# Notebook: a minibinder against the helical face of hemerythrin

## The histidine and its surroundings

The most distinctive feature of this site was a histidine on a target helix. It can hydrogen-bond, and its flat ring can also take packing from a neighboring side chain. The target was hemerythrin from Ignavibacteriota, possibly one domain of a longer protein; the family is best known for binding oxygen at a pair of iron atoms. The binder was a 63-residue minibinder. Every structure here was modelled, and whether a mutation helped, hurt or left binding alone was judged by computation, not at the bench.

Target: MEESMALINWEEKFQVNLNLIDNQHKKLVAILNRLHESMSKGKGGEVLESVIKDLITYTKTHFADEEKLMIENKYSQYDSHFIEHSNFITKVEQVYNDLSAGKIGLSMELMYFLKNWLLNHIMVVDKKFGDFMQTKSCA

Starting binder: MSREDRVFLREYGRAKRALRRLARRLRRLAGDDPELRERIKEFLGRVEFAYFERAMAAAERAQ

Co-folded model of the target and the binder:
Amino acid sequence: MEESMALINWEEKFQVNLNLIDNQHKKLVAILNRLHESMSKGKGGEVLESVIKDLITYTKTHFADEEKLMIENKYSQYDSHFIEHSNFITKVEQVYNDLSAGKIGLSMELMYFLKNWLLNHIMVVDKKFGDFMQTKSCA
Amino acid sequence: MSREDRVFLREYGRAKRALRRLARRLRRLAGDDPELRERIKEFLGRVEFAYFERAMAAAERAQ
Repeated sequence: MEESMALINWEEKFQVNLNLIDNQHKKLVAILNRLHESMSKGKGGEVLESVIKDLITYTKTHFADEEKLMIENKYSQYDSHFIEHSNFITKVEQVYNDLSAGKIGLSMELMYFLKNWLLNHIMVVDKKFGDFMQTKSCA
Repeated sequence: MSREDRVFLREYGRAKRALRRLARRLRRLAGDDPELRERIKEFLGRVEFAYFERAMAAAERAQ
């Protein structure tokens, strides 16, 4: 039996306690873990473009669902949160375009930055929204 | 830029430069041999992954 090595091992501290959002975060983690696993086999370059495309597609769905909940619940920090979402989409779409055009290739720096962005988004940015929603539930 | 980011980029950057030089030499020696080129690509990828993991660990210790 072989223990799995993952880039991000899901932990309870990652939960923002909104079922839809928590499940979407697990899916985003799984996308990055797939790239990491392929890199461990020396095959990261073969899957990089498709993984980045999957990440963009699923992140857009995730952000749209979050933004809808924020608007519906009149989240006071919606504008700054939306800017965070927009900046990330712009950045990763540029990465995808550059990969598709052959301007850049596999970069472990990209994997490092994607990991750190995702963890900050989950534990800091979305946690604030999760806390806001818990306050509404108790009120 | 965080301290963790600086440690990661320093550690990985040194490895990346060394790997680029090695890759050039190995591809030159392989010539037009597709099987050997594929083996070299997988080998270099596995080595790069090991250095990435080491750089990640170093960055985590710098927290």

The histidine is H36. In the starting model, the binder's F49 packed on H36, M39 and S40, while its E53 hydrogen-bonded to H36. Nearby, binder F52 sat among target residues L7, M108, M111 and Y112. Charge framed this greasy center: binder K16 paired with target E109, and binder E42 with target K43. Binder E38 lay close to target E46, an unfavorable meeting of like charges.

## Helix 2 over H36 and M39

Round 1 carried two neighboring mutations on binder helix 2, E48M and F49Q. Looking at the pair, the predicted binding verdict was strongly unfavorable, and the start remained the running best. E48 had packed on M108, and F49 on H36, M39 and S40. The variant's placement could not be trusted, so its new contacts are unknown. A likely reason is that glutamine put a polar, non-aromatic chain where a ring had been.

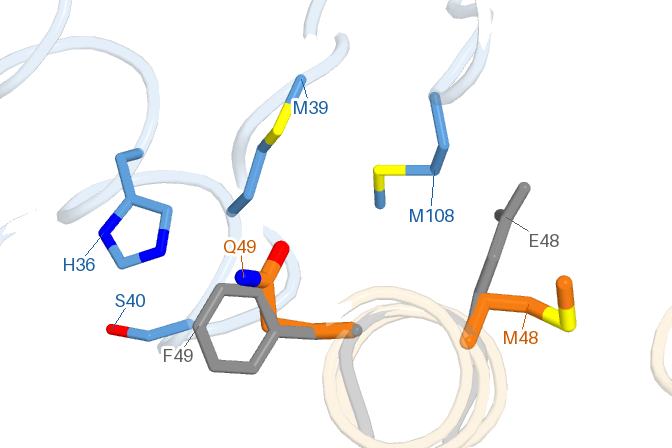
Close-up of F49Q and E48M laid onto the earlier design's pose, with the old side chains gray, the new ones orange and target residues H36, M39, S40 and M108 blue. In every panel, a dashed line is a polar contact in that particular model; a bond that most other predictions lack is treated as absent in the text.

Round 2 tried E38D and F49W, again on helix 2. Here is the call for the pair: predicted binding was far down, and the running best stood. E38 had sat near the like-charged E46, and aspartate kept that negative charge. F49 had its packing on H36, M39 and S40. No dependable pose emerged for the double mutant. Tryptophan is aromatic but larger than phenylalanine, so crowding is a plausible cause.

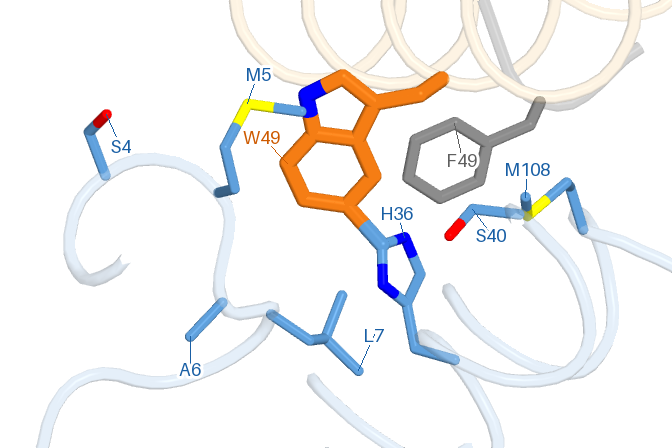
Close-up of F49W near target residues H36, S40 and M108, with L7 and its neighbors.

## From K41 to Y112

Round 3 brought R46K and M56L, both on helix 2. The binder bearing them was predicted to engage the target more tightly than the running best did, and it became the new one. K46 packed on K41 just as R46 had. L56 held on to Y112 but gave up M56's packing on K115. Those contacts do not explain the gain, and the two mutations cannot be separated.

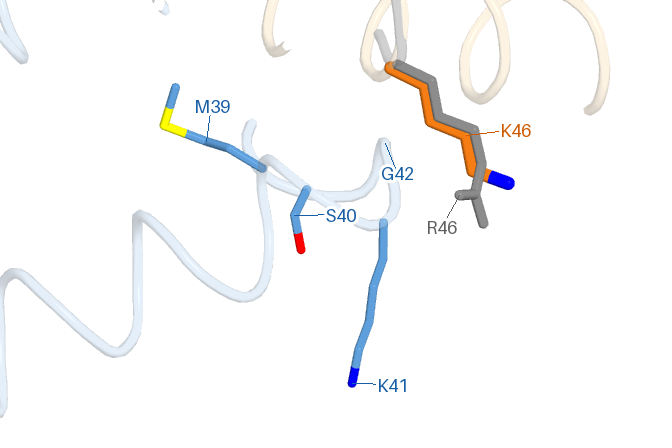
Close-up of R46K beside target residues M39, S40, K41 and G42.

Round 4 joined L9Y on helix 1 to E60D near the end of helix 2. Against the running best, this variant won on predicted affinity and was carried forward. L9 had made only marginal contact with E109; Y9 packed on both E109 and Y112. Position 60 had no lasting target contact before or after. The larger aromatic side chain probably offered more surface to Y112, though E60D came with it.

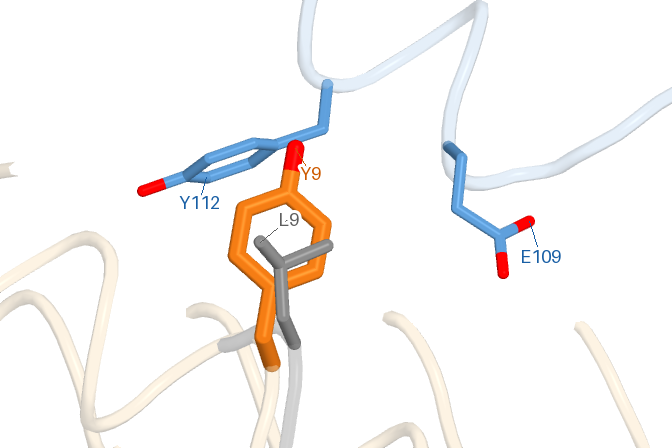
Close-up of L9Y with target residues E109 and Y112.

## Around M108 and back to H36

Round 5 paired Y12D on helix 1 with F52L on helix 2. Looking at the two together, the predicted verdict was strongly unfavorable, so the running best was kept. Y12 had packed on M108 and E109, and F52 on L7, M108 and M111. The altered binder had no reliable placement to read. One likely problem was the negative charge of D12, set beside greasy M108 and acidic E109.

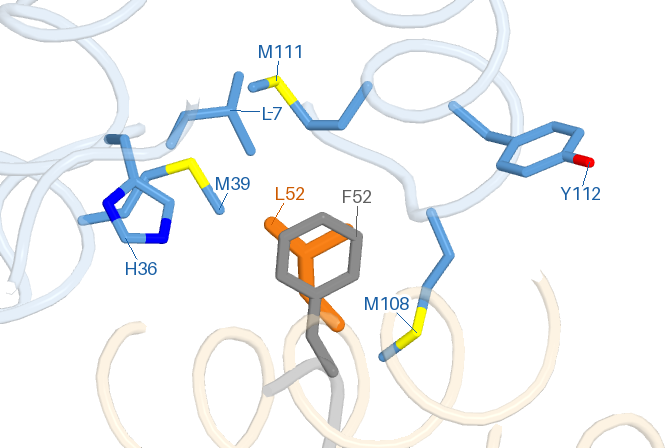
Close-up of F52L among target residues L7, H36, M39, M108, M111 and Y112.

Round 6 tested E53Q and R54Q, adjacent on helix 2. The call for this pair: binding was predicted to be down, though not drastically, and the running best did not change. Q53 still hydrogen-bonded to H36, as E53 had, and position 54 lacked a steady target contact either way. The listed contacts therefore leave the loss unexplained. Both mutations removed a charge, which may have mattered.

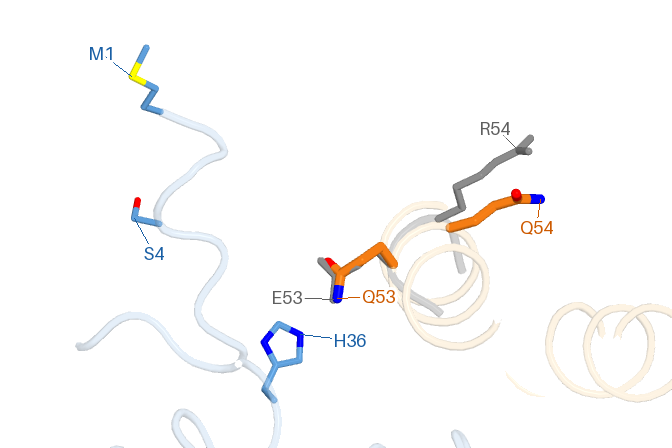
Close-up of E53Q and R54Q near target residues M1, S4 and H36.

Round 7 put F8I on helix 1 together with L56Q on helix 2. The binder bearing both was predicted to engage the target far less tightly than the running best, which stayed in place. F8 and L56 had each packed on Y112. With the mutations, the modelled complex was too uncertain to show what replaced those contacts. Trading a greasy leucine for polar glutamine beside the Y112 ring is a reasonable suspect, but F8I could have contributed.

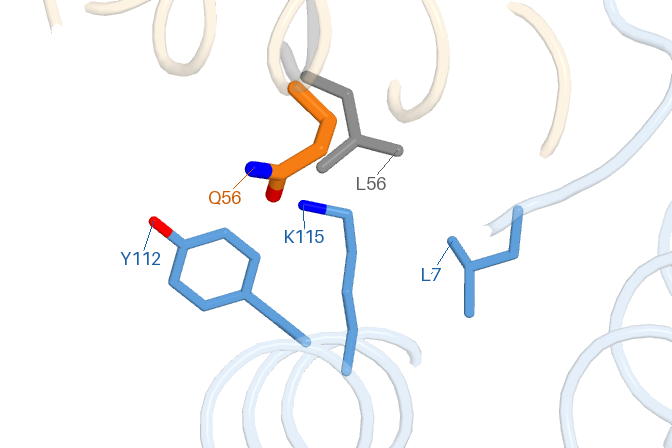
Close-up of L56Q laid onto the earlier design's pose, with target residues L7, Y112 and K115.

Round 8 combined Y12V on helix 1 with F49Y on helix 2. Against the running best, this variant won on predicted affinity by a large margin and replaced it. V12 still packed on M108 and E109. Y49 stayed on H36, M39 and S40 but lost F49's touch on M108. Elsewhere, F8 and A15 now packed on M108, E48 packed on M39, and the like-charge approach of E38 to E46 disappeared. The smaller valine may have made room around M108, but the pair was not tested apart.

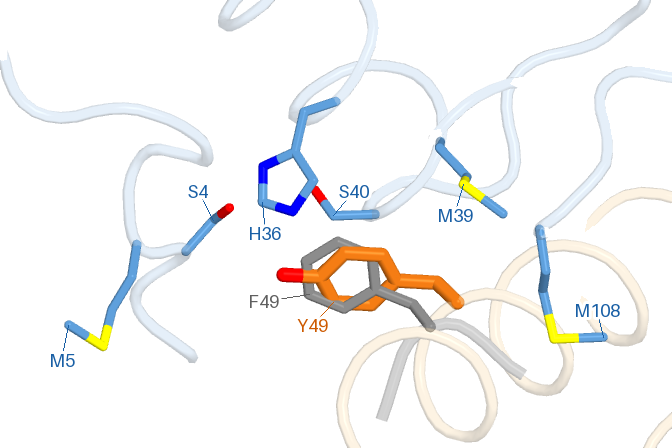
Close-up of F49Y with target residues H36, M39, S40 and M108.

## The G42 turn and the H36 pocket

Round 9 paired D32G, in the binder's loop, with E42Q on helix 2. Looking at this combination, the predicted binding verdict was strongly unfavorable, and the round 8 design remained the running best. D32 had no steady target contact, whereas E42 had packed on G42. The variant's position on the target was left unresolved. Glutamine lacks glutamate's negative charge, a likely drawback with K43 so close.

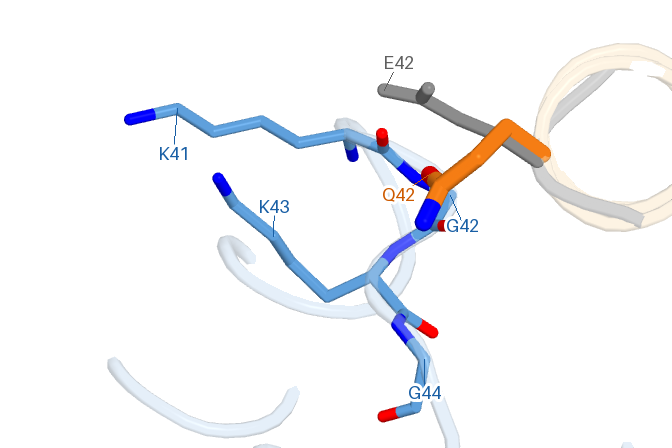
Close-up of E42Q laid onto the earlier design's pose, near target residues K41, G42, K43 and G44.

Round 10 introduced Y49S and E53Q on helix 2. The call: predicted binding was far down, with no change to the running best. Y49 had packed on H36, M39 and S40; S49 hydrogen-bonded to H36 and packed only on S40. The E53 hydrogen bond to H36 gave way to a slight touch from Q53. The pose shifted, and A15, E42 and K46 lost their packing on M108, G42 and K41. Serine is probably too small to replace the ring, even with a hydrogen bond of its own.

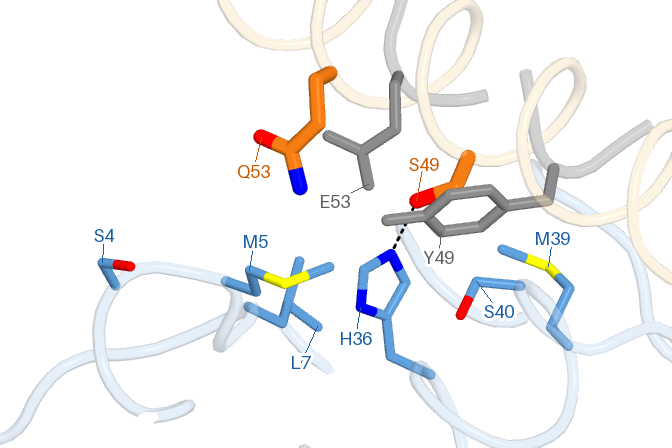
Close-up of Y49S and E53Q with target residues H36, M39 and S40.

Round 11 set K46L beside Y49I, again on helix 2. The binder bearing them was predicted to engage the target much less tightly than the running best, which was retained. K46 had packed on K41, and Y49 on H36, M39 and S40. No new contacts could be assigned with confidence. Isoleucine is greasy but not aromatic, so the missing ring is a likely cause, with K46L as a possible partner in the loss.

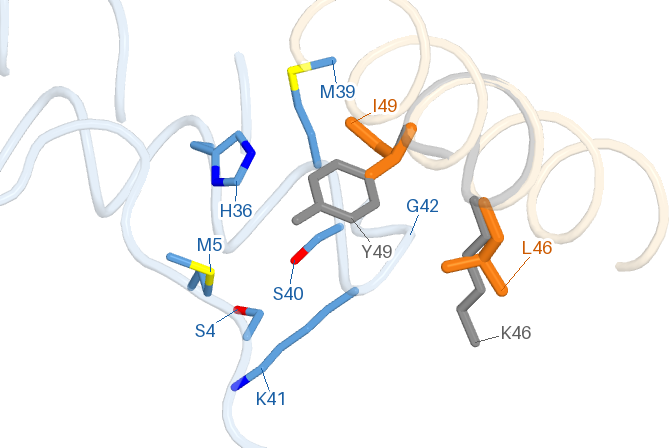
Close-up of Y49I and K46L near target residues H36, M39, S40 and K41.

Round 12 coupled F8I on helix 1 with Y49N on helix 2. Against the running best, the variant lost heavily on predicted affinity and was set aside. F8 had packed on M108 and Y112, and Y49 on H36, M39 and S40. The modelled pose was again too doubtful to interpret. Each mutation removed an aromatic ring, which probably weakened the packing, but their shares cannot be divided.

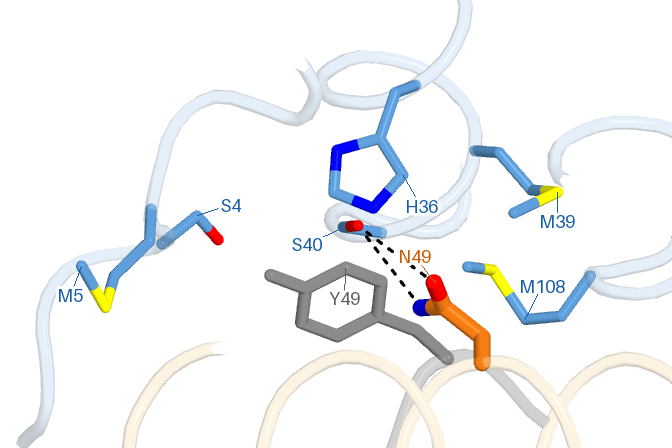
Close-up of Y49N with target residues H36, M39, S40 and M108.

Round 13 tried F8Y and Y49D. Looking at the pair, the predicted verdict was strongly unfavorable, and the running best held. Y8 kept F8's packing on M108 and Y112 and added hydrogen bonds to H36 and Y112. D49, however, had no lasting contact with the target, and the binder adopted a different pose. A small charged side chain is a poor substitute for a ring at position 49, and the new hydrogen bonds apparently did not make up for it.

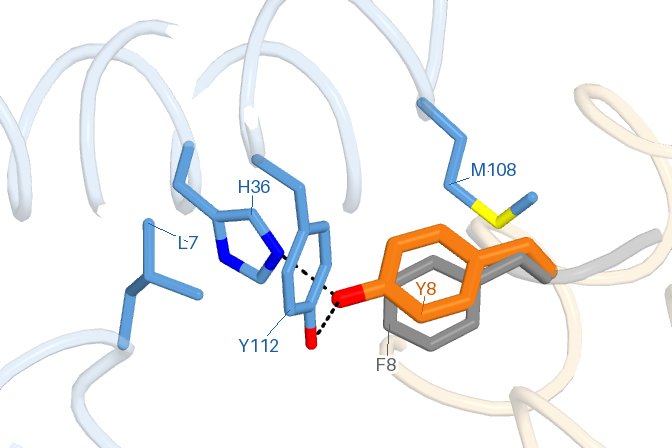
Close-up of F8Y near target residues L7, H36, M108 and Y112, with the old binder laid onto the new pose.

Round 14 joined G13R on helix 1 to Y49F on helix 2. The call for this pair: predicted binding was up, and the variant became the new running best. Position 13 had no steady target contact with either residue. F49 packed on H36, M39 and S40, as Y49 had, while E38 again came close to like-charged E46. Dropping tyrosine's polar hydroxyl may have suited this packing, but the contacts do not settle it, and G13R shared the round.

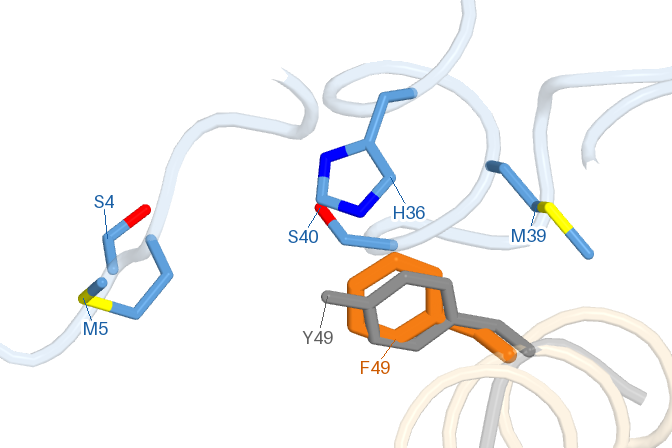
Close-up of Y49F with target residues H36, M39 and S40.

## The K43 edge and the M108 center

Round 15 placed D5F on helix 1 and E42W on helix 2. The binder bearing them was predicted to engage the target far less tightly than the running best, so the round 14 design stayed. F5 packed on Y112 and N116 but lost D5's hydrogen bond to Y112. W42 packed on K43 but gave up E42's salt bridge with that residue and its packing on G42. Losing two acids, one of them paired with a lysine, probably cost more than the added rings returned.

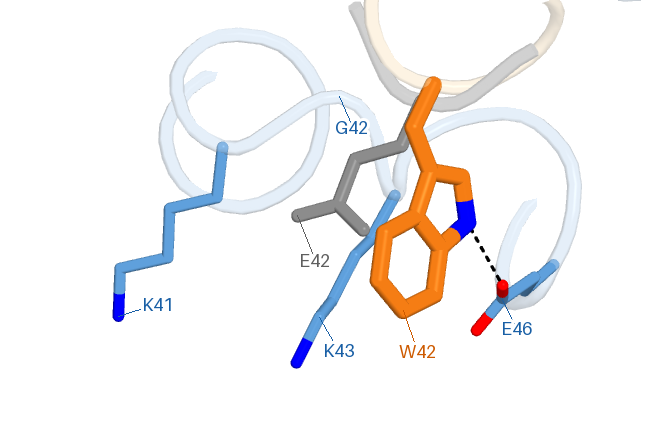
Close-up of E42W with target residues K41, G42, K43 and E46.

Round 16 tested E48L and F52Y on helix 2. Against the running best, the variant lost heavily on predicted affinity and was not adopted. L48 kept E48's packing on M108 but not on M39. Y52 stayed on H36, M108 and M111 but lost F52's contacts with L7, M39 and Y112. A15 also came away from M108, and E38 no longer sat near E46. Tyrosine's hydroxyl may have been unwelcome in such a greasy pocket, though E48L may share the blame.

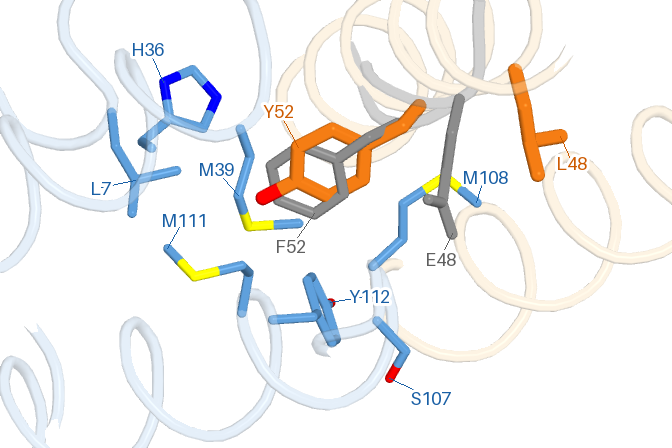
Close-up of F52Y and E48L among target residues L7, H36, M39, M108, M111 and Y112.

The round 14 design was therefore the overall best, predicted to bind far better than the start. It carried L9Y, Y12V, G13R, R46K, M56L and E60D, with phenylalanine restored at position 49.

Final binder: MSREDRVFYREVRRAKRALRRLARRLRRLAGDDPELRERIKEFLGKVEFAYFERALAAADRAQ

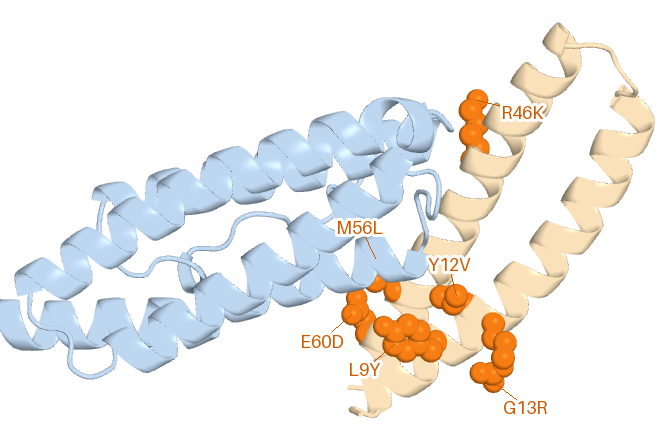
The whole final complex, with the target pale blue, the binder pale orange and the side chains that differ from the start shown as orange spheres.

## What this target wants from a binder

The predictions favored a greasy, aromatic center on binder helix 2. Position 49, over H36, M39 and S40, did best with phenylalanine; tyrosine was tolerated in a successful pair. Tryptophan, isoleucine and small or polar replacements all appeared in variants that fell far behind. Position 52, amid L7, M108, M111 and Y112, also favored phenylalanine, since the leucine and tyrosine variants both did badly, each with a partner mutation.

Around Y112 and M108, the favored side chains were phenylalanine at 8, tyrosine at 9, valine at 12 and leucine at 56. The evidence at 8 is weak, because its replacements always came with another suspect mutation. Glutamine at 56 is best avoided.

At the rim, the predictions favored keeping acids at 42, facing K43, and at 53, beside H36. D5 and E48 also looked worth keeping, though neither was tested alone. Lysine suited position 46 better than leucine did, again only in paired tests. The broad lesson is to fill the center with well-sized rings, keep the acids at the edge, and not expect a new hydrogen bond to repay lost packing.